Researcher: The target is the HTH iclR-type domain-containing protein from Acinetobacter, possibly just one domain of it: MIKPIRKKLKFVHAFDCFAQIIGLALKTNGRIWSRGVSEHTGVCIRSAQRYLAQLEDYGYLYSDKNTPCGYRPTAKTKQLFEVRG

The starting binder, a nanobody numbered sequentially along its chain, is: EVQLVESGGGLVQPGGSLRLSCAASGFTFRNSIMAWFRQAPGKEREGVSGIMVIAGLPYYADSVKGRFTISSDNAKNTVYLQMNSLRPEDTAVYYCARFNLFNLRSRDPDGPDYWGKGTLVTVSS

Modeller: All structures and outcomes here are computed predictions, untested by experiment.

Researcher: The first trial is R107->Y in the binder's CDR3. Would it hold the target more firmly?

Modeller: No, about as firmly as before, by prediction. Neither arginine nor tyrosine makes a steady target contact, so trading the charge for a ring seems to matter little. R107 stays.

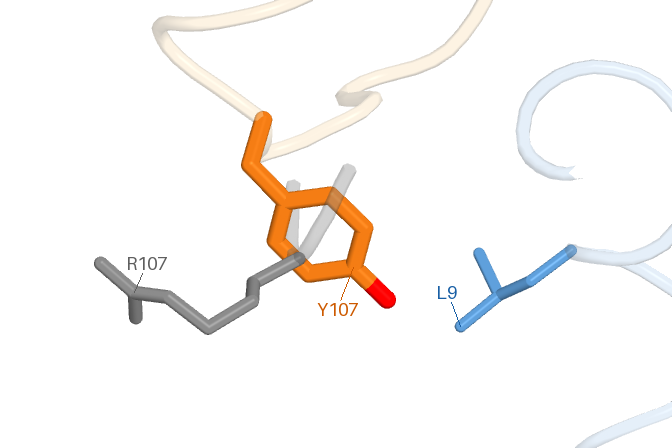
R107->Y near target L9, the old binder laid onto the new pose, with the old side chain gray, the new orange and target residues blue. In every panel, a dashed line is a polar contact in that particular model; a bond that most other predictions lack is treated as absent in the text.

Researcher: True or false: with L101->P and S106->A in CDR3, it no longer binds as well as the best design so far.

Modeller: True, it is predicted to bind less well, with no reliable docking. L101 only grazed target A19 and F81, and S106 had no steady contact. Proline may distort the loop, but the substitutions cannot be separated. Both are dropped.

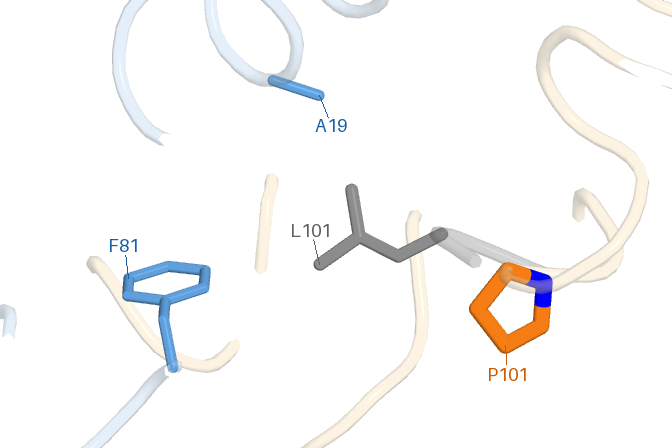
L101->P laid onto the earlier pose, with target A19 and F81.

Researcher: Characterise the effect of G50->N in CDR2 with L104->H in CDR3.

Modeller: Unfavourable: predicted binding suffers, and the placement becomes uncertain. G50 lay at the edge of target F11 and F15, while L104 rested against target D16. Asparagine could crowd those rings, or histidine fit poorly. Neither is kept.

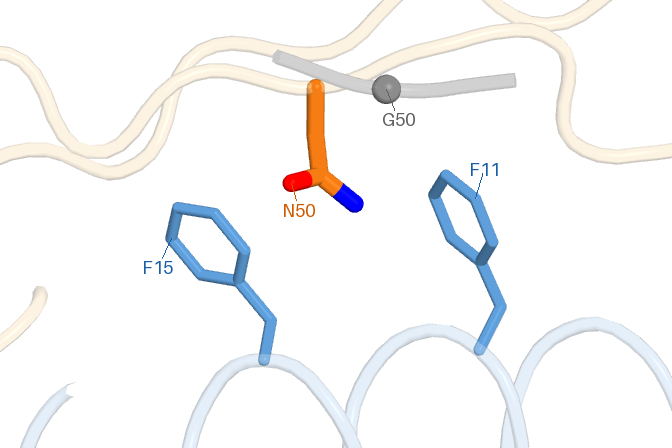
G50->N with target F11 and F15.

Researcher: True or false: A35->R in CDR1 changes binding very little.

Modeller: False; modelled binding deteriorates, and no convincing complex forms. A35 sits against target F11, where a long, charged side chain probably finds neither room nor a partner. Alanine stays.

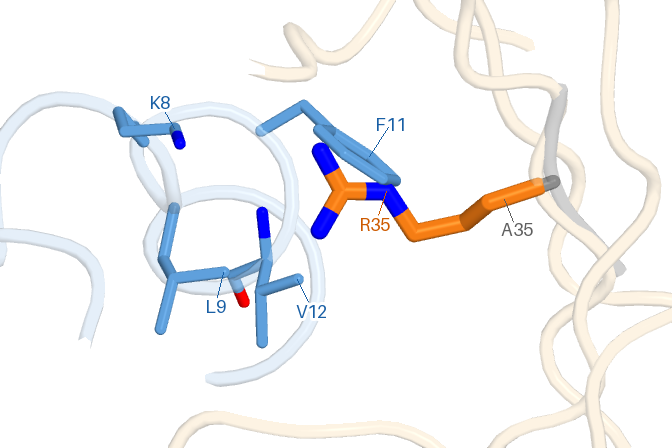
A35->R laid onto the earlier pose, with target K8, L9, F11 and V12.

Researcher: Would I54->L in CDR2 give a firmer hold?

Modeller: No, a weaker one is predicted, with no dependable pose. I54 nestles against target L80 and F81. Leucine is just as greasy but branches farther from the backbone, so shape appears to matter. We keep isoleucine.

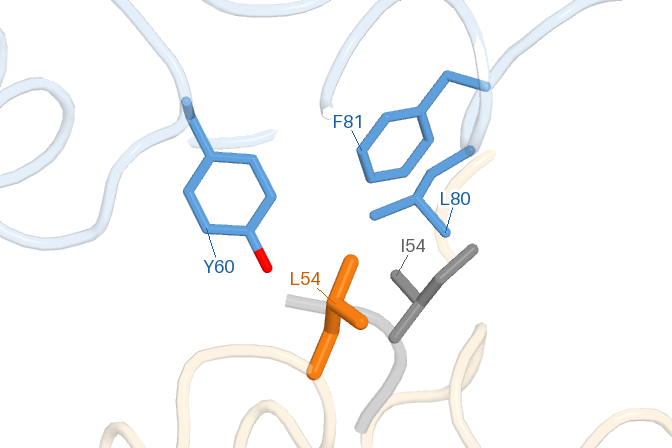
I54->L with target Y60, L80 and F81.

Researcher: True or false: with N103->R and G111->E in CDR3, the binder falls short of the best design so far.

Modeller: False; it is predicted to bind far better, and both substitutions carry forward. Neither position touches the target steadily, before or after. Yet the pose shifts: binder I33 gains target V12, framework F37 gains target L9, and binder M52 gains target A19, while binder I54 loses target L80. The new charges may reshape CDR3, though neither can be credited alone.

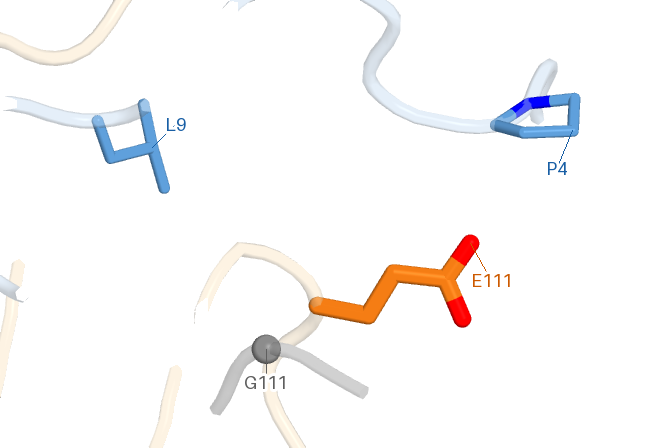
G111->E with target P4 and L9.

Researcher: What is the effect of L101->Y in CDR3?

Modeller: Unfavourable: computed binding suffers, so leucine stays. L101 now lies against target F15 and A19, whereas tyrosine meets A19 and F81. Binder P58 and Y59 gain contacts, but I33 and M52 lose those with target V12 and A19, and binder R30 loses its hydrogen bond to the target's L80 backbone. The larger ring seems to nudge the binder out of place.

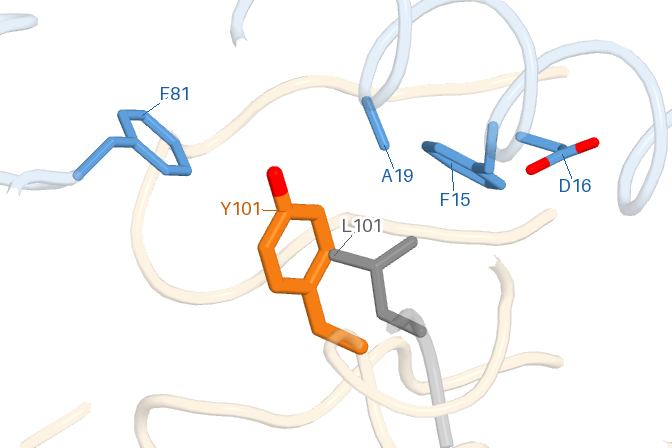
L101->Y with target F15, D16, A19 and F81.

Researcher: True or false: I51->F in CDR2 makes little difference to binding.

Modeller: False; predicted binding improves, making this the best design so far. Both side chains merely brush target F15, so the contacts do not explain the gain. The ring might support CDR2 from within the binder.

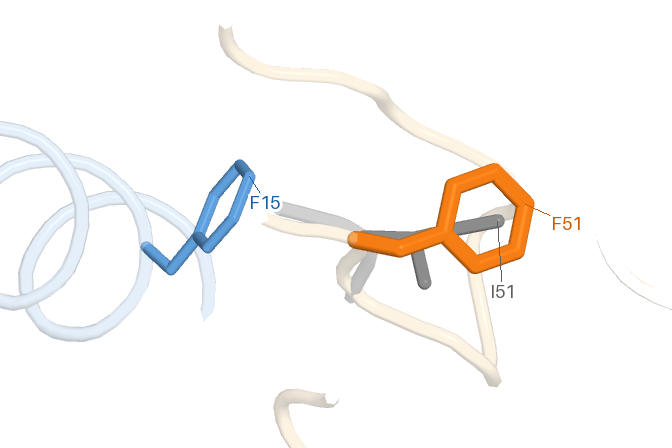
I51->F with target F15.

Researcher: With F102->Y in CDR3, would the binder hold on more tightly?

Modeller: No, less tightly in the prediction. Phenylalanine skims target A19, tyrosine skims target F81, and the salt bridge from binder R105 to target D16 disappears. Accommodating the added hydroxyl may shift the loop. F102 stays.

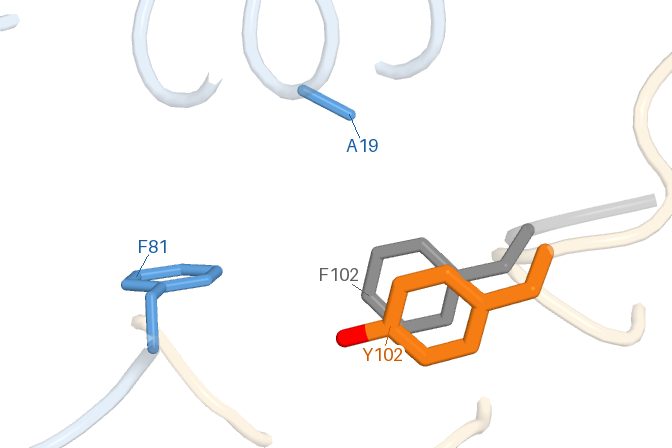
F102->Y with target A19 and F81.

Researcher: True or false: I33->V in CDR1 with Y59->F in CDR2 binds less well than the best design so far.

Modeller: True, far less well by prediction, so the pair is dropped. I33 reaches target F11, V12 and F15, but the shorter valine reaches only F15. F59 keeps tyrosine's contacts with target F11 and F15 and adds A14. Binder M52, F99 and L101 lose target F18, L9 and F15 respectively. The hydrophobic core seems to loosen, though this trial cannot assign the cause.

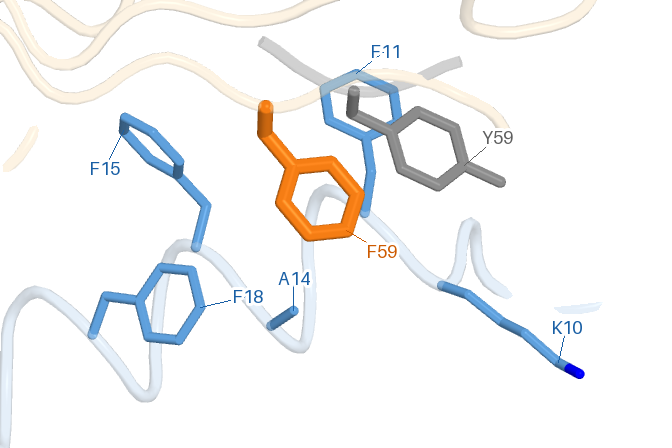
Y59->F with target K10, F11, A14, F15 and F18.

Researcher: Characterise I33->R in CDR1 together with G50->A in CDR2.

Modeller: Strongly unfavourable: predicted binding suffers badly, with no settled pose. Arginine would put a charge where I33 meets target F11, V12 and F15, and alanine adds bulk where glycine lies near those two rings. Either could be responsible, and neither is kept.

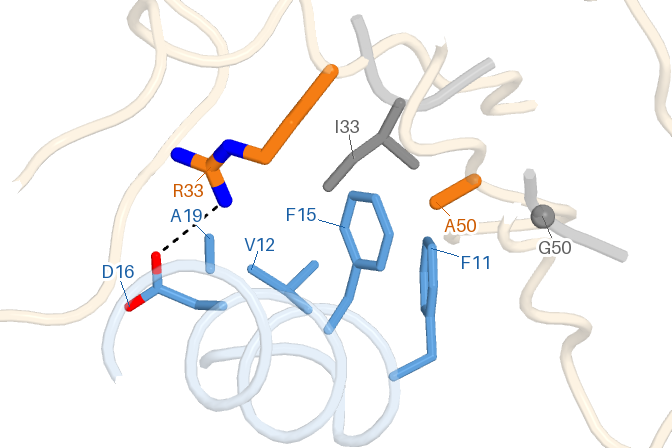
I33->R and G50->A with target F11, V12, F15, D16 and A19.

Researcher: True or false: Y59->F on its own changes binding very little.

Modeller: True, as modelled. Either ring lies against target F11 and F15, so the hydroxyl looks dispensable. That points to I33->V, alone or in combination, as the source of the earlier pair's loss. Y59 stays.

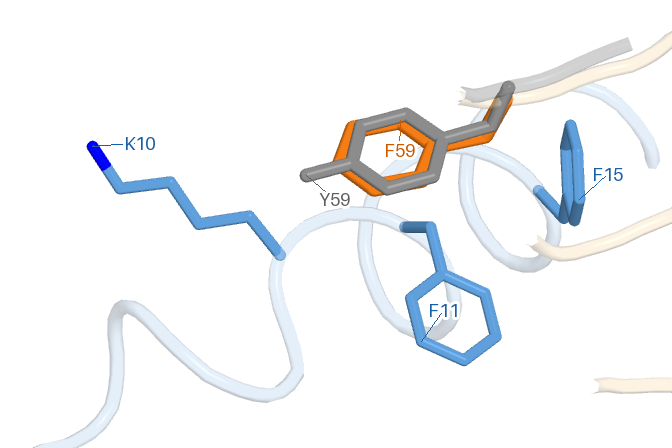
Y59->F with target K10, F11 and F15.

Researcher: Would F99->S in CDR3 make the hold firmer?

Modeller: No, it is predicted to be far weaker, and the binder has no credible placement. F99 covers target L9, F11 and V12. Small, polar serine would presumably leave a hole against that oily surface. Phenylalanine stays.

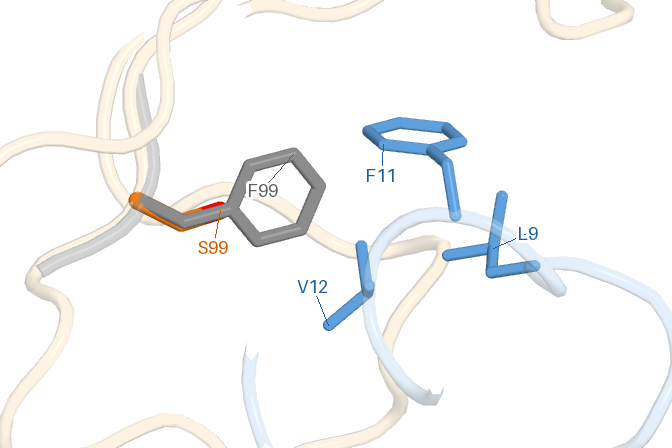
F99->S laid onto the earlier pose, with target L9, F11 and V12.

Researcher: True or false: with A55->L in CDR2, the binder no longer matches the best design so far.

Modeller: False; it is expected to bind better, and we carry it forward. Leucine keeps alanine's backbone hydrogen bond and packing with target Y60, and also reaches target F81. That extra hydrophobic contact apparently outweighs binder L57 losing target Y60 and binder F99 losing target F11.

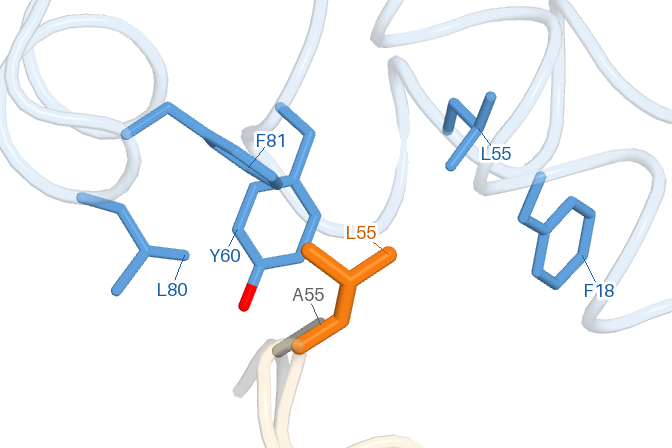
Binder A55->L with target F18, L55, Y60, L80 and F81.

Researcher: What is the effect of R30->K in CDR1 with F51->M in CDR2?

Modeller: Unfavourable: modelled binding suffers. R30 hydrogen-bonds to the backbone of target L80, which the shorter lysine only grazes. Methionine, like F51, just brushes target F15, and binder I33 loses target F11. The missing bond is a plausible cause, but losing the ring may count too. Both are dropped.

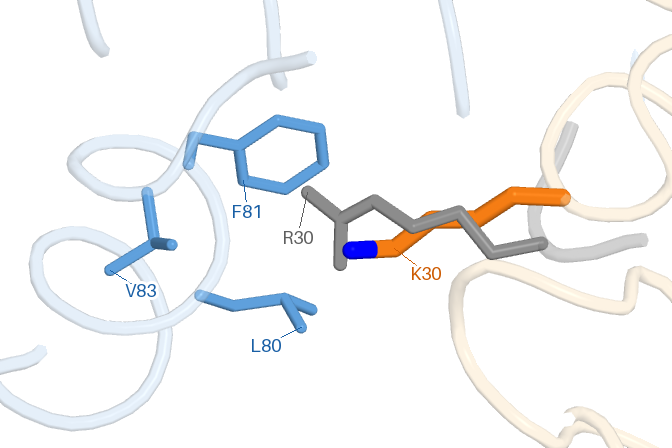
R30->K with target L80, F81 and V83.

Researcher: True or false: D110->W in CDR3 has little effect on binding.

Modeller: True, according to the prediction. Aspartate has only glancing contact with target I5 and L9, while tryptophan lies against target V12, H13 and D16. Binder R105 adds packing with target Q20, but binder F37 loses target L9. The gains and loss may offset each other, and D110 stays.

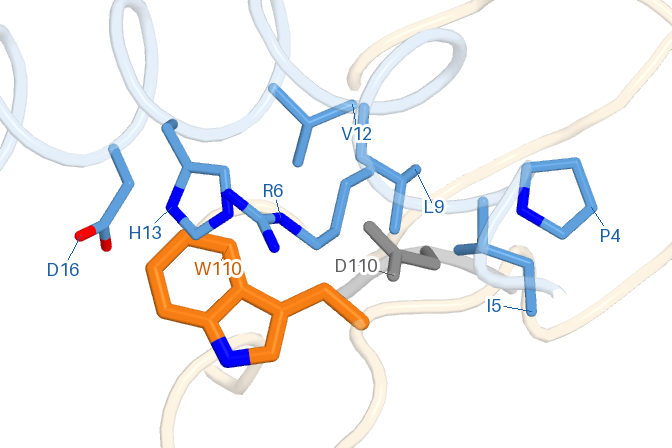
D110->W with target P4, I5, R6, L9, V12, H13 and D16.

Researcher: With R105->I and D110->N in CDR3, would it hold more firmly?

Modeller: No, less firmly, as computed. R105 hydrogen-bonds to target Q20, whereas isoleucine makes no steady contact. Asparagine still only skims target I5 and L9, plus K7 and K8, and binder L57 gains target F15. Since position 110 tolerates tryptophan, losing arginine is the likelier cause, though it is not isolated. Neither is kept.

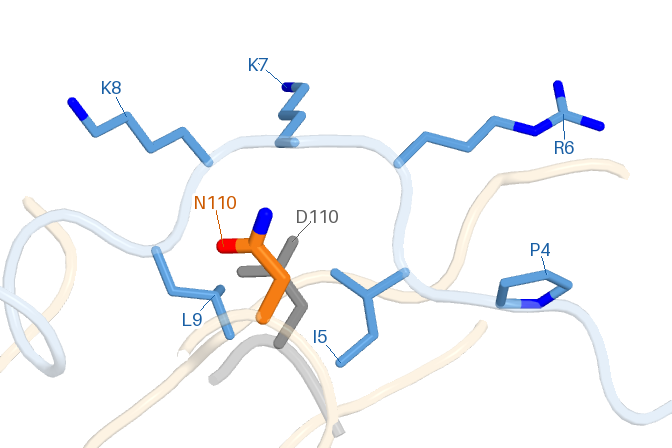
D110->N with target P4, I5, R6, K7, K8 and L9.

Researcher: True or false: L57->M in CDR2 with D110->I in CDR3 binds less well than the best design so far.

Modeller: False; it is predicted to bind about as well. Flexible, hydrophobic methionine keeps leucine's contacts with target F18 and Y58 and adds Q54. Isoleucine remains peripheral, skimming target L9 and V12. Binder P58 gains target Y58, while binder I33 and L101 lose target F11 and F15 respectively. With no net gain, the pair is set aside.

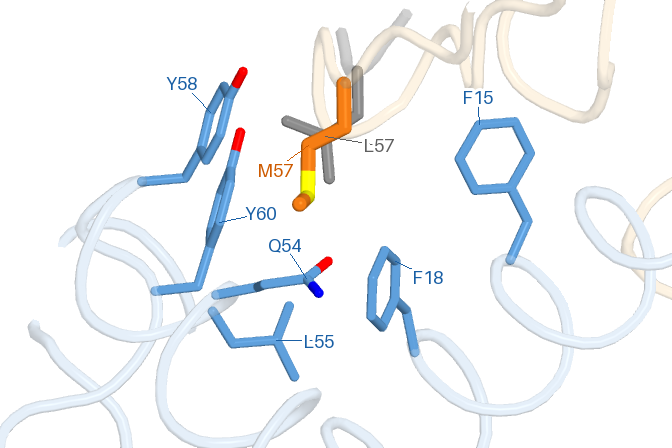
L57->M with target F15, F18, Q54, L55, Y58 and Y60.

Researcher: Characterise the effect of L55->D in the binder's CDR2.

Modeller: Strongly unfavourable: predicted binding drops steeply, and no trustworthy pose remains. Leucine lay against target Y60 and F81, its backbone bonded to Y60. Aspartate would press a charge against those rings, which is probably costly. Leucine stays.

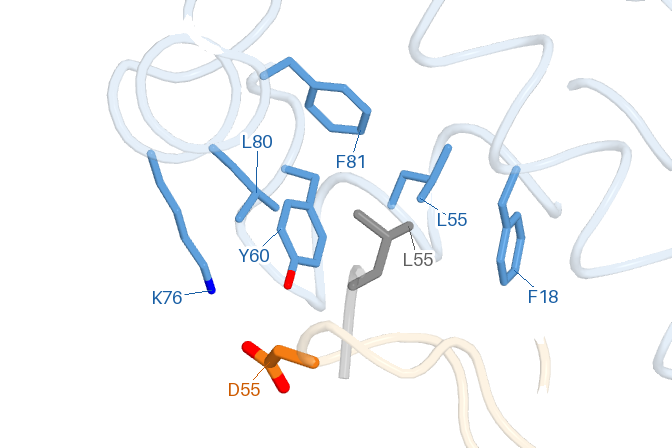
Binder L55->D laid onto the earlier pose, with target F18, L55, Y60, K76, L80 and F81.

Researcher: Which design is best overall?

Modeller: The one carrying I51->F, A55->L, N103->R and G111->E. It is predicted to bind far better than the start, with a confidently modelled interface: EVQLVESGGGLVQPGGSLRLSCAASGFTFRNSIMAWFRQAPGKEREGVSGFMVILGLPYYADSVKGRFTISSDNAKNTVYLQMNSLRPEDTAVYYCARFNLFRLRSRDPDEPDYWGKGTLVTVSS

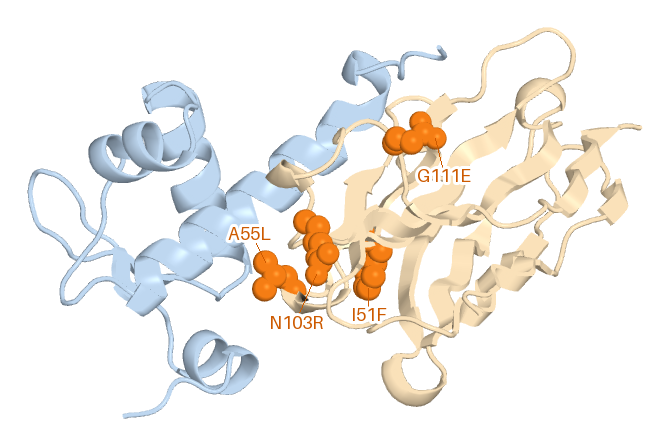
The final complex, target pale blue and binder pale orange, with side chains that differ from the start as orange spheres.

Researcher: What does this target want from a binder?

Modeller: The predictions favour closely fitted hydrophobic side chains on two patches. Target L9, F11, V12, F15 and A19 are covered by the binder's I33, small A35, aromatic F37 and F99, M52, L101 and a ring at 59, either tyrosine or phenylalanine. Target F18, Y58, Y60, L80 and F81 suit the binder's branched I54, leucine at 55, and leucine or perhaps methionine at 57.

Around these, the predictions favour binder L104 against target V12 and D16, and three hydrogen bonds: binder R30 to the target's L80 backbone, binder R105 to target Q20, and the backbone of binder 55 to target Y60. They also favour binder F51 and the R103 and E111 pair, which seem to act indirectly, while extra contact at binder 110 brings no clear gain.

Avoid charges in the hydrophobic patches, shrinking binder 33 or 99, and tyrosine at binder 101 or 102. Even a swap as mild as I54->L can weaken predicted binding.